Antibody Fv design against a Mesorhizobium DUF6894 protein

The target was a DUF6894 domain-containing protein from an unclassified Mesorhizobium. Its sequence, possibly one domain of the protein, was: MPKFYFDTQEGDDVLIDREGLELPDLEAVKGEVALALADFARGVLPGARRQLTIKVRDAQSRRVLSTAVIFDVKPSP

The site spanned strands, a helical stretch and a loop rich in acidic residues. Structures and binding outcomes alike were predicted by computer, not measured. The binder was an antibody Fv, numbered sequentially along VH and along VL, and it began as: VH: QVQLQQPGAELVKPGASVKLSCKASGYTFTSELMNWVKQRPGQGLEWIGNIYPGDGETHYNEKFKNKATLTVDTSSSTAYMQLSSLTSDDSAVYYCANGVNYLGYWGQGTLVTVSA VL: DIVMTQAAPSVPVTPGESVSISCRSSKSLQIYSIGNRFYWFLQRPGQSPQLLIYRISDRYSGVPDRFSGSGSGTAFTLRISRVEAEDVGVYYCLQSYKQIKTFGAGTKLELK

In silico complex, binder last:
């Protein structure tokens, strides 16, 4: 089963995934990314700008998916 | 055919340091995390930390960050863990285990005995 | 930090019975984590630990199908159907979060 690595970045916090996950195909990869982005969104506080980037590599270190979510909640005047 | 070879035992005195080895074969050493795990006699498993041999990046259990130092020698495919300022609480079996197939490959462990 | 709790330190069993071993995490697997990086290990007397289950429910190569894993969030279960004498030993859960790993304290499976 192919192995994929999920590198994340939030601001200056970069995590390079050296553990990886065995997943059957790119659709499964997209599913895991979607769950991670949704979980991140539930943690965003009002008045904050937060961004999470997830970059997926295959076992040959080739980029197969790159995603980001940006929450930018600004108070009304 | 993944193999992790560890010495069987080390006898050391309190206050000394010891450097434990784990020689890897059967996979690309620089491409997989090497993990270290402690088990005191009759006790459970404790994860100490890991090292990525490709760049030397380490992650430690906070409990062990002032006790253990992880290094590698990529030319000999050998991972090392140095334990410092040994006390009787450090008497345990220490395993290396790698990330190929989710910690599927473990060494046989090194029994460290700290005794006067 | 994450705490993994196996509330039962031992479980007595008669061969042929089915048993369940529980593990709870202080932190949900899905919060700020990618994948279901939760594992079960068996350590037989005098042996190194061996991997049984990864990603909550996937059996490792060579593991009999009488072993099954389940759970979500913070609560996880290893089920062993028709226990055999070779299944005695200590069972550990493990969670990996941002490459930091935490074991449970273990649950010893003993023959009555």

At the start, target Glu19 formed salt bridges with VL Arg37 and Lys101 and hydrogen bonds with VL Tyr39 and Ser96. Beside it, target Arg18 met VH Leu33, Tyr52 and Asp55. VL Ile34 rested on target Phe6, Ala36 and Ile54.

The first mutant was VL L29R + Y32F, both in CDR-L1. Leu29 had no lasting contact, while Tyr32 lay against target Phe40. Computed binding hardly moved, and the starting design remained the running best. Phe32 settled against target Thr8, Glu10 and Leu52, and Arg29 found no partner, so one patch of packing may simply have been traded for another.

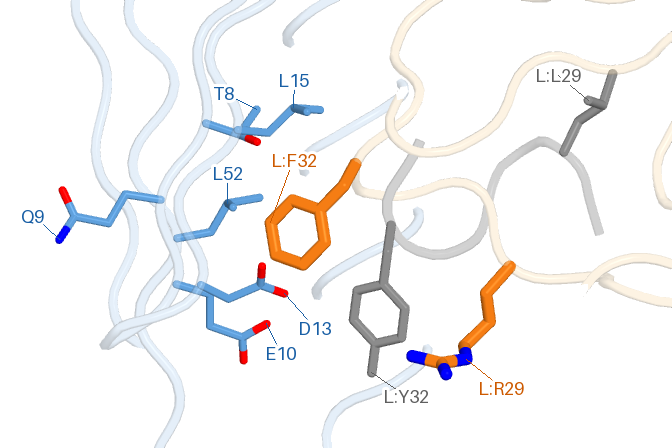
VL L29R + Y32F near target Thr8, Glu10 and Leu52, with the old binder laid onto the new pose, old side chains gray, new ones orange and target residues blue. Each close-up shows one of several predicted models, with close polar atoms joined by dashes; a bond that most other predictions lack is treated as absent in the text.

VH D55E + Y102R altered a CDR-H2 salt bridge to target Arg18 and a CDR-H3 hydrogen bond to the backbone of target Glu22. It came out behind in the prediction. Glu55 only grazed Arg18, though VH Glu57 took over that bridge, and Arg102 paired with Glu22. The new charge pairs apparently did not make up for what was lost.

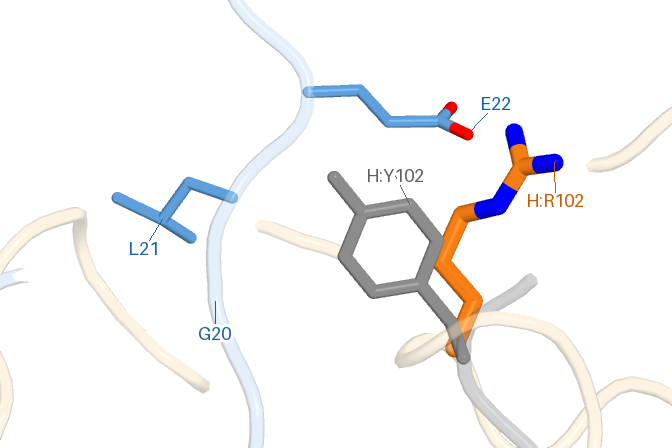
VH Y102R with target Gly20, Leu21 and Glu22.

In VH Y52L + N101Y + Y102F, Tyr52 had leaned on target Arg18, Asn101 had brushed target Glu22, and Tyr102 had bonded to that glutamate's backbone. Computed binding fell sharply. Leu52 scarcely reached Arg18, Tyr101 stayed marginal, and Phe102 lay against target Glu19 with no hydroxyl to donate. Losing both the ring at 52 and the hydrogen bond was a plausible cause.

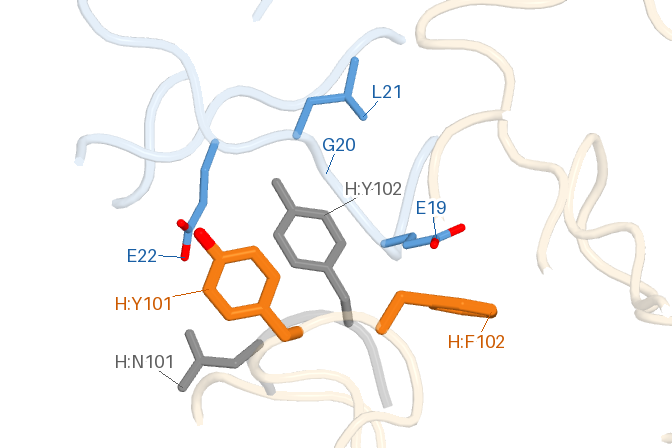
VH N101Y + Y102F beside target Glu19 through Glu22.

Next came VH G99D + VL Q30E + VL Y32F. Gly99 and Gln30 had lightly touched target Lys3 and Asp39, respectively, and Tyr32 had rested on target Phe40. This mutant was more likely to bind, by the model, and became the running best. VL Gln99 gained packing and a backbone hydrogen bond with target Glu19. However, Asp99 put a like charge near Glu19, VL Tyr39 lost its bond there, Glu30 had no stable partner, and Phe32 only skimmed target Glu10 and Arg50. The contacts did not readily explain the gain.

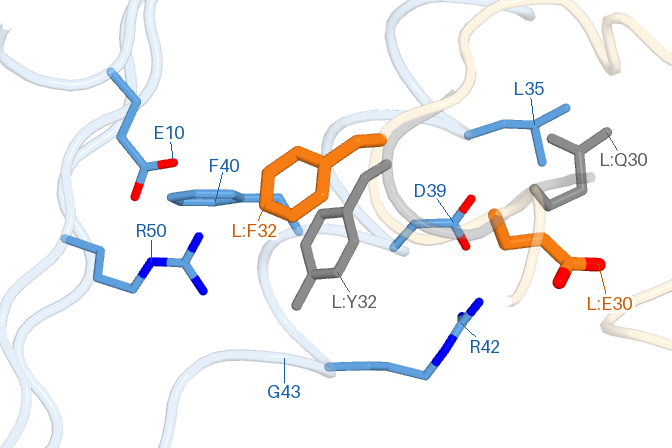
VL Q30E + Y32F with target Glu10, Asp39, Phe40 and Arg50.

VH D99Y + VL S96D replaced the acid near target Glu19 and the CDR-L3 serine bonded to it. Computed binding went down. Tyr99 hydrogen-bonded to Glu19, but Asp96 now set a negative charge beside it, and VL Gln99 lost contacts with target Asp17 and Arg18. An acid was perhaps harder to accommodate at VL 96 than at VH 99.

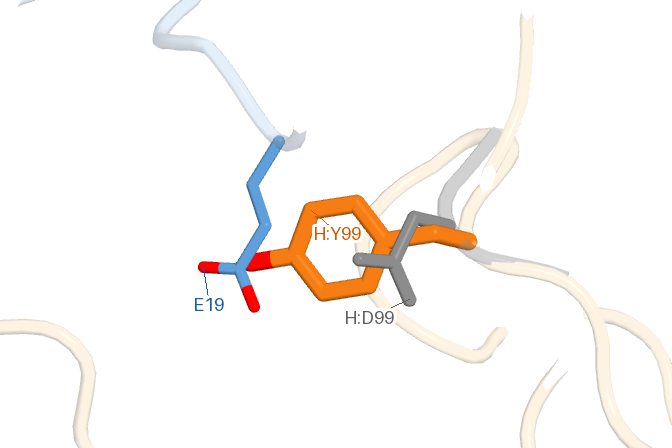
VH D99Y with target Glu19.

In VH V100S + VL I31Q + VL Q99N, Val100 had no regular contact, Ile31 had grazed target Asp39 and Phe40, and Gln99 had run along target Leu15 through Glu19. The prediction was essentially level, so the running best stood. The shorter Asn99 kept backbone bonds to target Ile16 and Arg18 but covered less of the loop. A salt bridge from VH Glu57 to Arg18 and the restored bond from VL Tyr39 to Glu19 may have compensated.

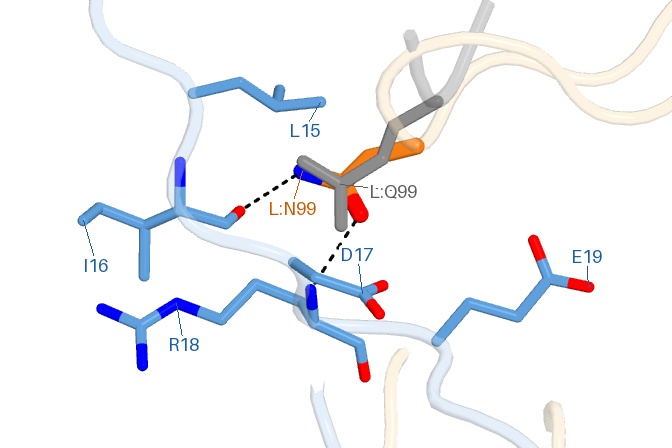
VL Q99N along target Leu15 through Glu19.

VH D55R + VL L29R replaced the aspartate bridged to target Arg18 and a leucine with no settled contact. It came out ahead in the prediction and was carried forward. Although VH Arg55 sat near the like-charged Arg18, VH Glu57 supplied the bridge. Arg29 bonded to the backbone of target Arg42, VL Lys27 paired with target Asp39, and VL Glu30 met target Leu45. Closer engagement of CDR-L1 may have helped, though L29R had brought no gain in its earlier pairing.

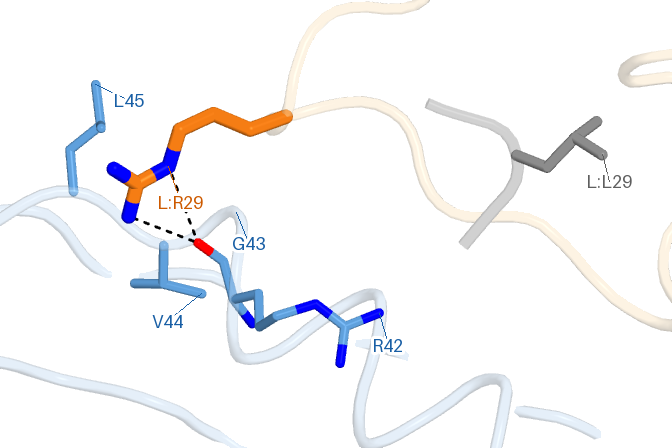
VL L29R near target Arg42 through Leu45, with the old binder laid onto the new pose.

VH N101Q + VL E30H changed an asparagine at the fringe of target Glu22 and a glutamate that touched target Leu45 and bonded through its backbone to target Arg50. The model made this mutant less likely to bind. Gln101 stayed peripheral, His30 lost contact, and VL Lys27, Arg29 and Phe32 each gave up an interaction, suggesting that CDR-L1 had loosened.

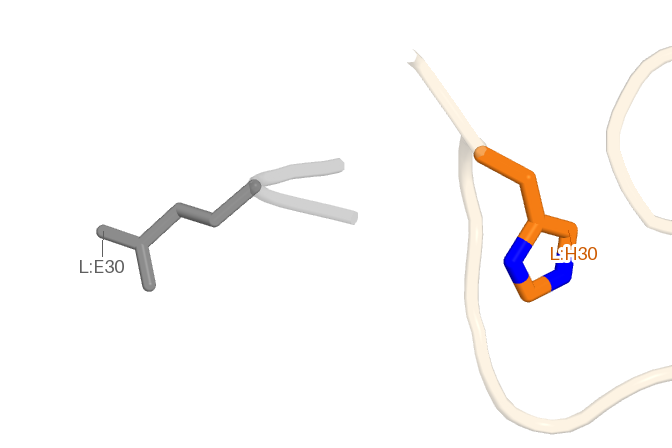
VL E30H, with the old binder laid onto the new pose and no target residue near enough to draw.

Before VH Y52Q + VL K98F, Tyr52 had pressed on target Arg18, and Lys98 had bridged to target Asp13 while lying on Leu15. Computed binding dropped steeply. Gln52 made no lasting contact, and Phe98 packed against target Thr8, Leu15 and Asp17 without the salt bridge. The pose shifted and CDR-L1 contacts were lost, so either old residue might have helped position the Fv.

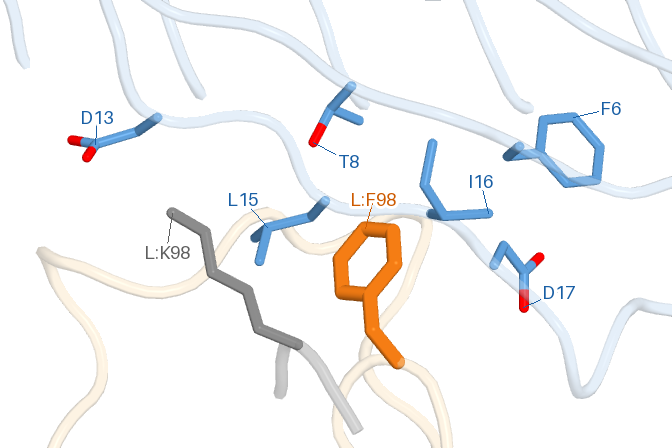
VL K98F with target Thr8, Asp13, Leu15 and Asp17.

VH L33G + R55Y replaced the CDR-H1 leucine lying on target Arg18 and Glu19, and the arginine near Arg18. The mutant fell far behind in the prediction. Tyr55 packed against Arg18, but Gly33 had no side chain to offer, and VL Arg29 and Glu30 lost contacts too. The missing leucine probably outweighed any relief from charge repulsion.

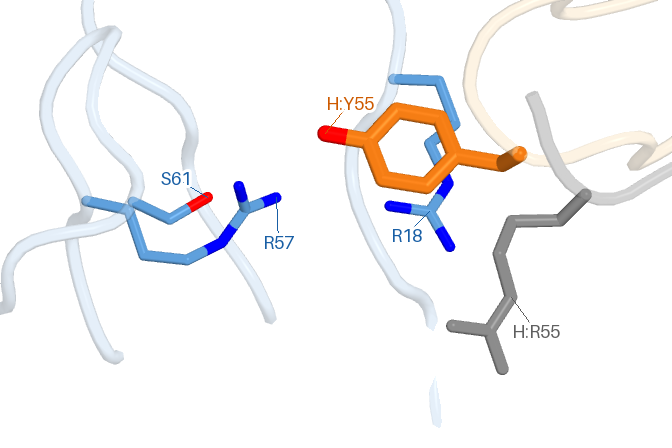
VH R55Y with target Arg18, Arg57 and Ser61.

Both positions in VL I31Q + S33T faced target Asp39, Ile31 glancingly and Ser33 through backbone and side-chain hydrogen bonds. Computed binding went up, making this the running best. The new residues kept the same contacts, while VL Phe32 gained target Thr8 and VL Lys27 lost its bridge to Asp39. Branched threonine may have steadied the loop, but the contacts left the cause unclear.

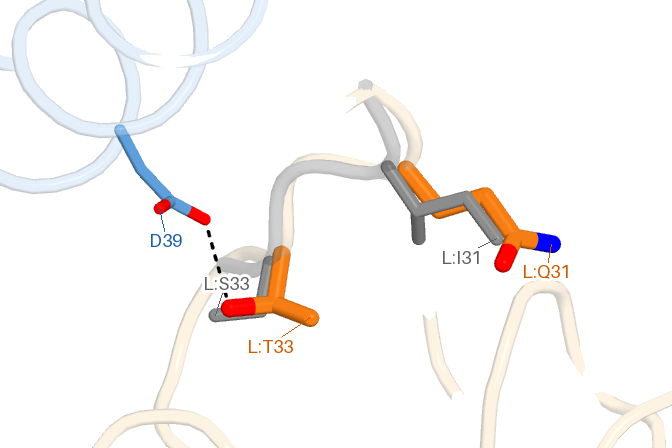
VL I31Q + S33T with target Asp39.

VH Y52R + N101R replaced the ring on target Arg18 and the asparagine skimming target Glu22. It was far less likely to bind, by the model. No reliable pose emerged, so contacts could not be read. Repulsion between Arg52 and target Arg18 was one possible reason.

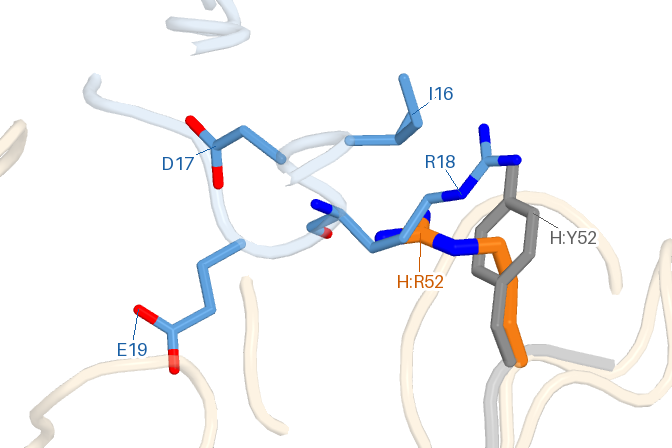
VH Y52R laid onto the earlier design's pose, near target Ile16 through Glu19.

In VH E57L + VH Y102M + VL R37I, Glu57 had bridged to target Arg18 and Tyr102 had held target Glu22. Arg37 had paired with target Asp17 and Glu19 while lying on Leu21. Computed binding plunged, and the Fv could not be placed with confidence. Hydrophobic side chains presumably left this charged loop short of partners.

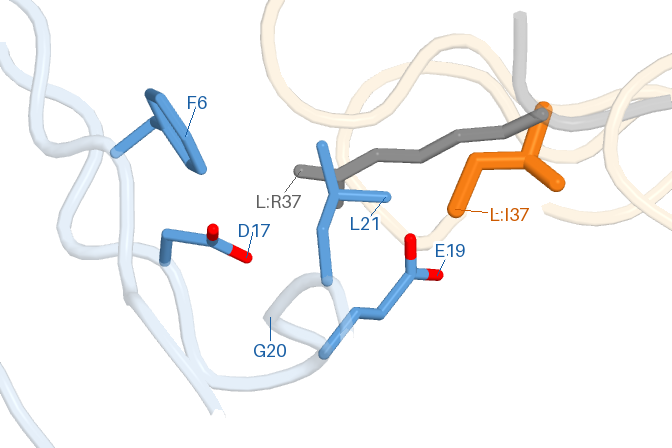
VL R37I laid onto the earlier design's pose, near target Asp17, Glu19 and Leu21.

VH Y52Q + VH Y102F + VL E30K changed the tyrosines on target Arg18 and Glu22 and the glutamate at target Leu45 and Arg50. The prediction put it far behind. Gln52 lost contact, Phe102 lay on target Leu21 without the hydrogen bond, and Lys30 kept only its backbone bond to Arg50. VL Thr33 and Gln99 also lost hydrogen bonds, so the cost was probably spread across the interface.

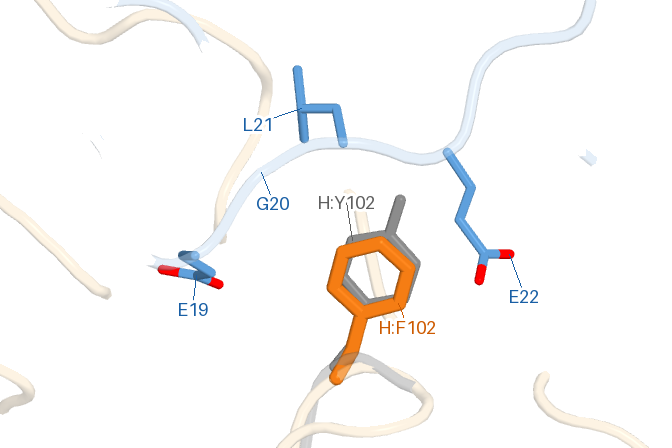
VH Y102F beside target Glu19 through Glu22.

VH R55K + VH Y102M + VL E30Q altered the arginine near target Arg18, the tyrosine bonded to target Glu22, and the glutamate at target Leu45 and Arg50. Computed binding declined. Gln30 preserved both contacts and Lys55 brushed Arg18, but Met102 only grazed target Gly20 and Leu21, and VL Thr33 lost a bond to target Asp39. Losing the tyrosine's hold was a likely contributor.

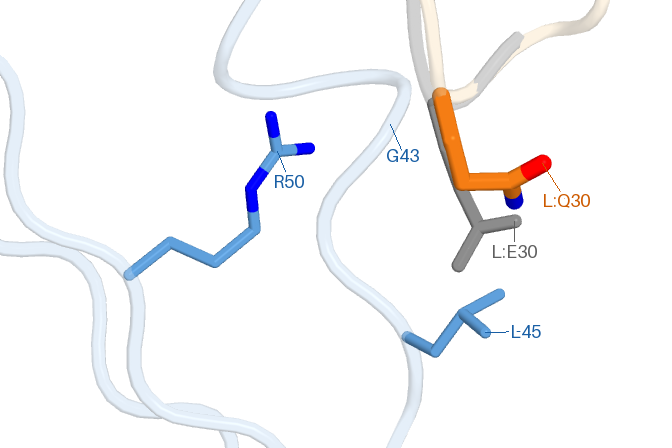
VL E30Q with target Gly43, Leu45 and Arg50.

The best design overall carried VH D55R + G99D and VL L29R + Q30E + I31Q + Y32F + S33T. It came out far ahead of the start in the prediction, with a confidently modelled interface. Its sequence was: VH: QVQLQQPGAELVKPGASVKLSCKASGYTFTSELMNWVKQRPGQGLEWIGNIYPGRGETHYNEKFKNKATLTVDTSSSTAYMQLSSLTSDDSAVYYCANDVNYLGYWGQGTLVTVSA VL: DIVMTQAAPSVPVTPGESVSISCRSSKSREQFTIGNRFYWFLQRPGQSPQLLIYRISDRYSGVPDRFSGSGSGTAFTLRISRVEAEDVGVYYCLQSYKQIKTFGAGTKLELK

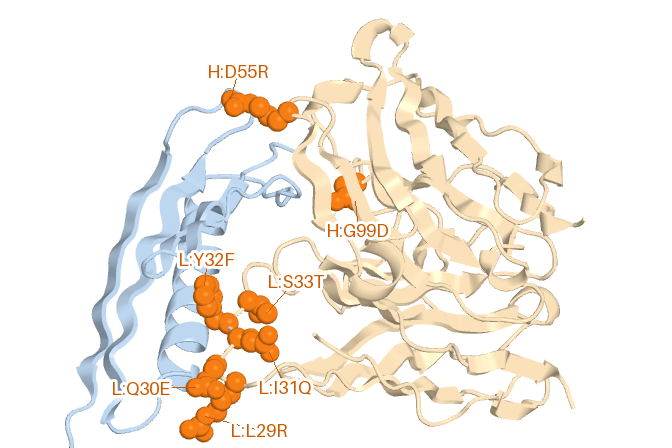
The final complex, with the target pale blue, the binder pale orange and side chains differing from the start as orange spheres.

The predictions favored a binder that held the target's charged loop with both chains. Target Arg18 took packing from VH Leu33 and aromatic Tyr52, plus a salt bridge from VH Glu57. Target Glu19 took positive charges from VL Arg37 and Lys101 and a hydroxyl from VL Ser96, while VL Gln99 and VH Tyr102 bonded to the loop's backbone. In CDR-L1, the favored arrangement had hydrophobic VL Phe32 and Ile34 against the strands and helix, a hydroxyl at VL 33 for target Asp39, and VL Glu30 on target Leu45. Further salt bridges joined VH Glu32 to target Lys3, VL Arg55 to target Glu32, and VL Lys98 to target Asp13.

The model disfavored every mutant that replaced VH Tyr52, VH Tyr102 or VL Glu30, as well as those that removed VH Leu33, made VH Glu57, VL Arg37 or VL Lys98 hydrophobic, or put an acid at VL 96. It tolerated like charges at VH 55 and 99. Because replacements always came in groups, these preferences for individual positions remained inferences.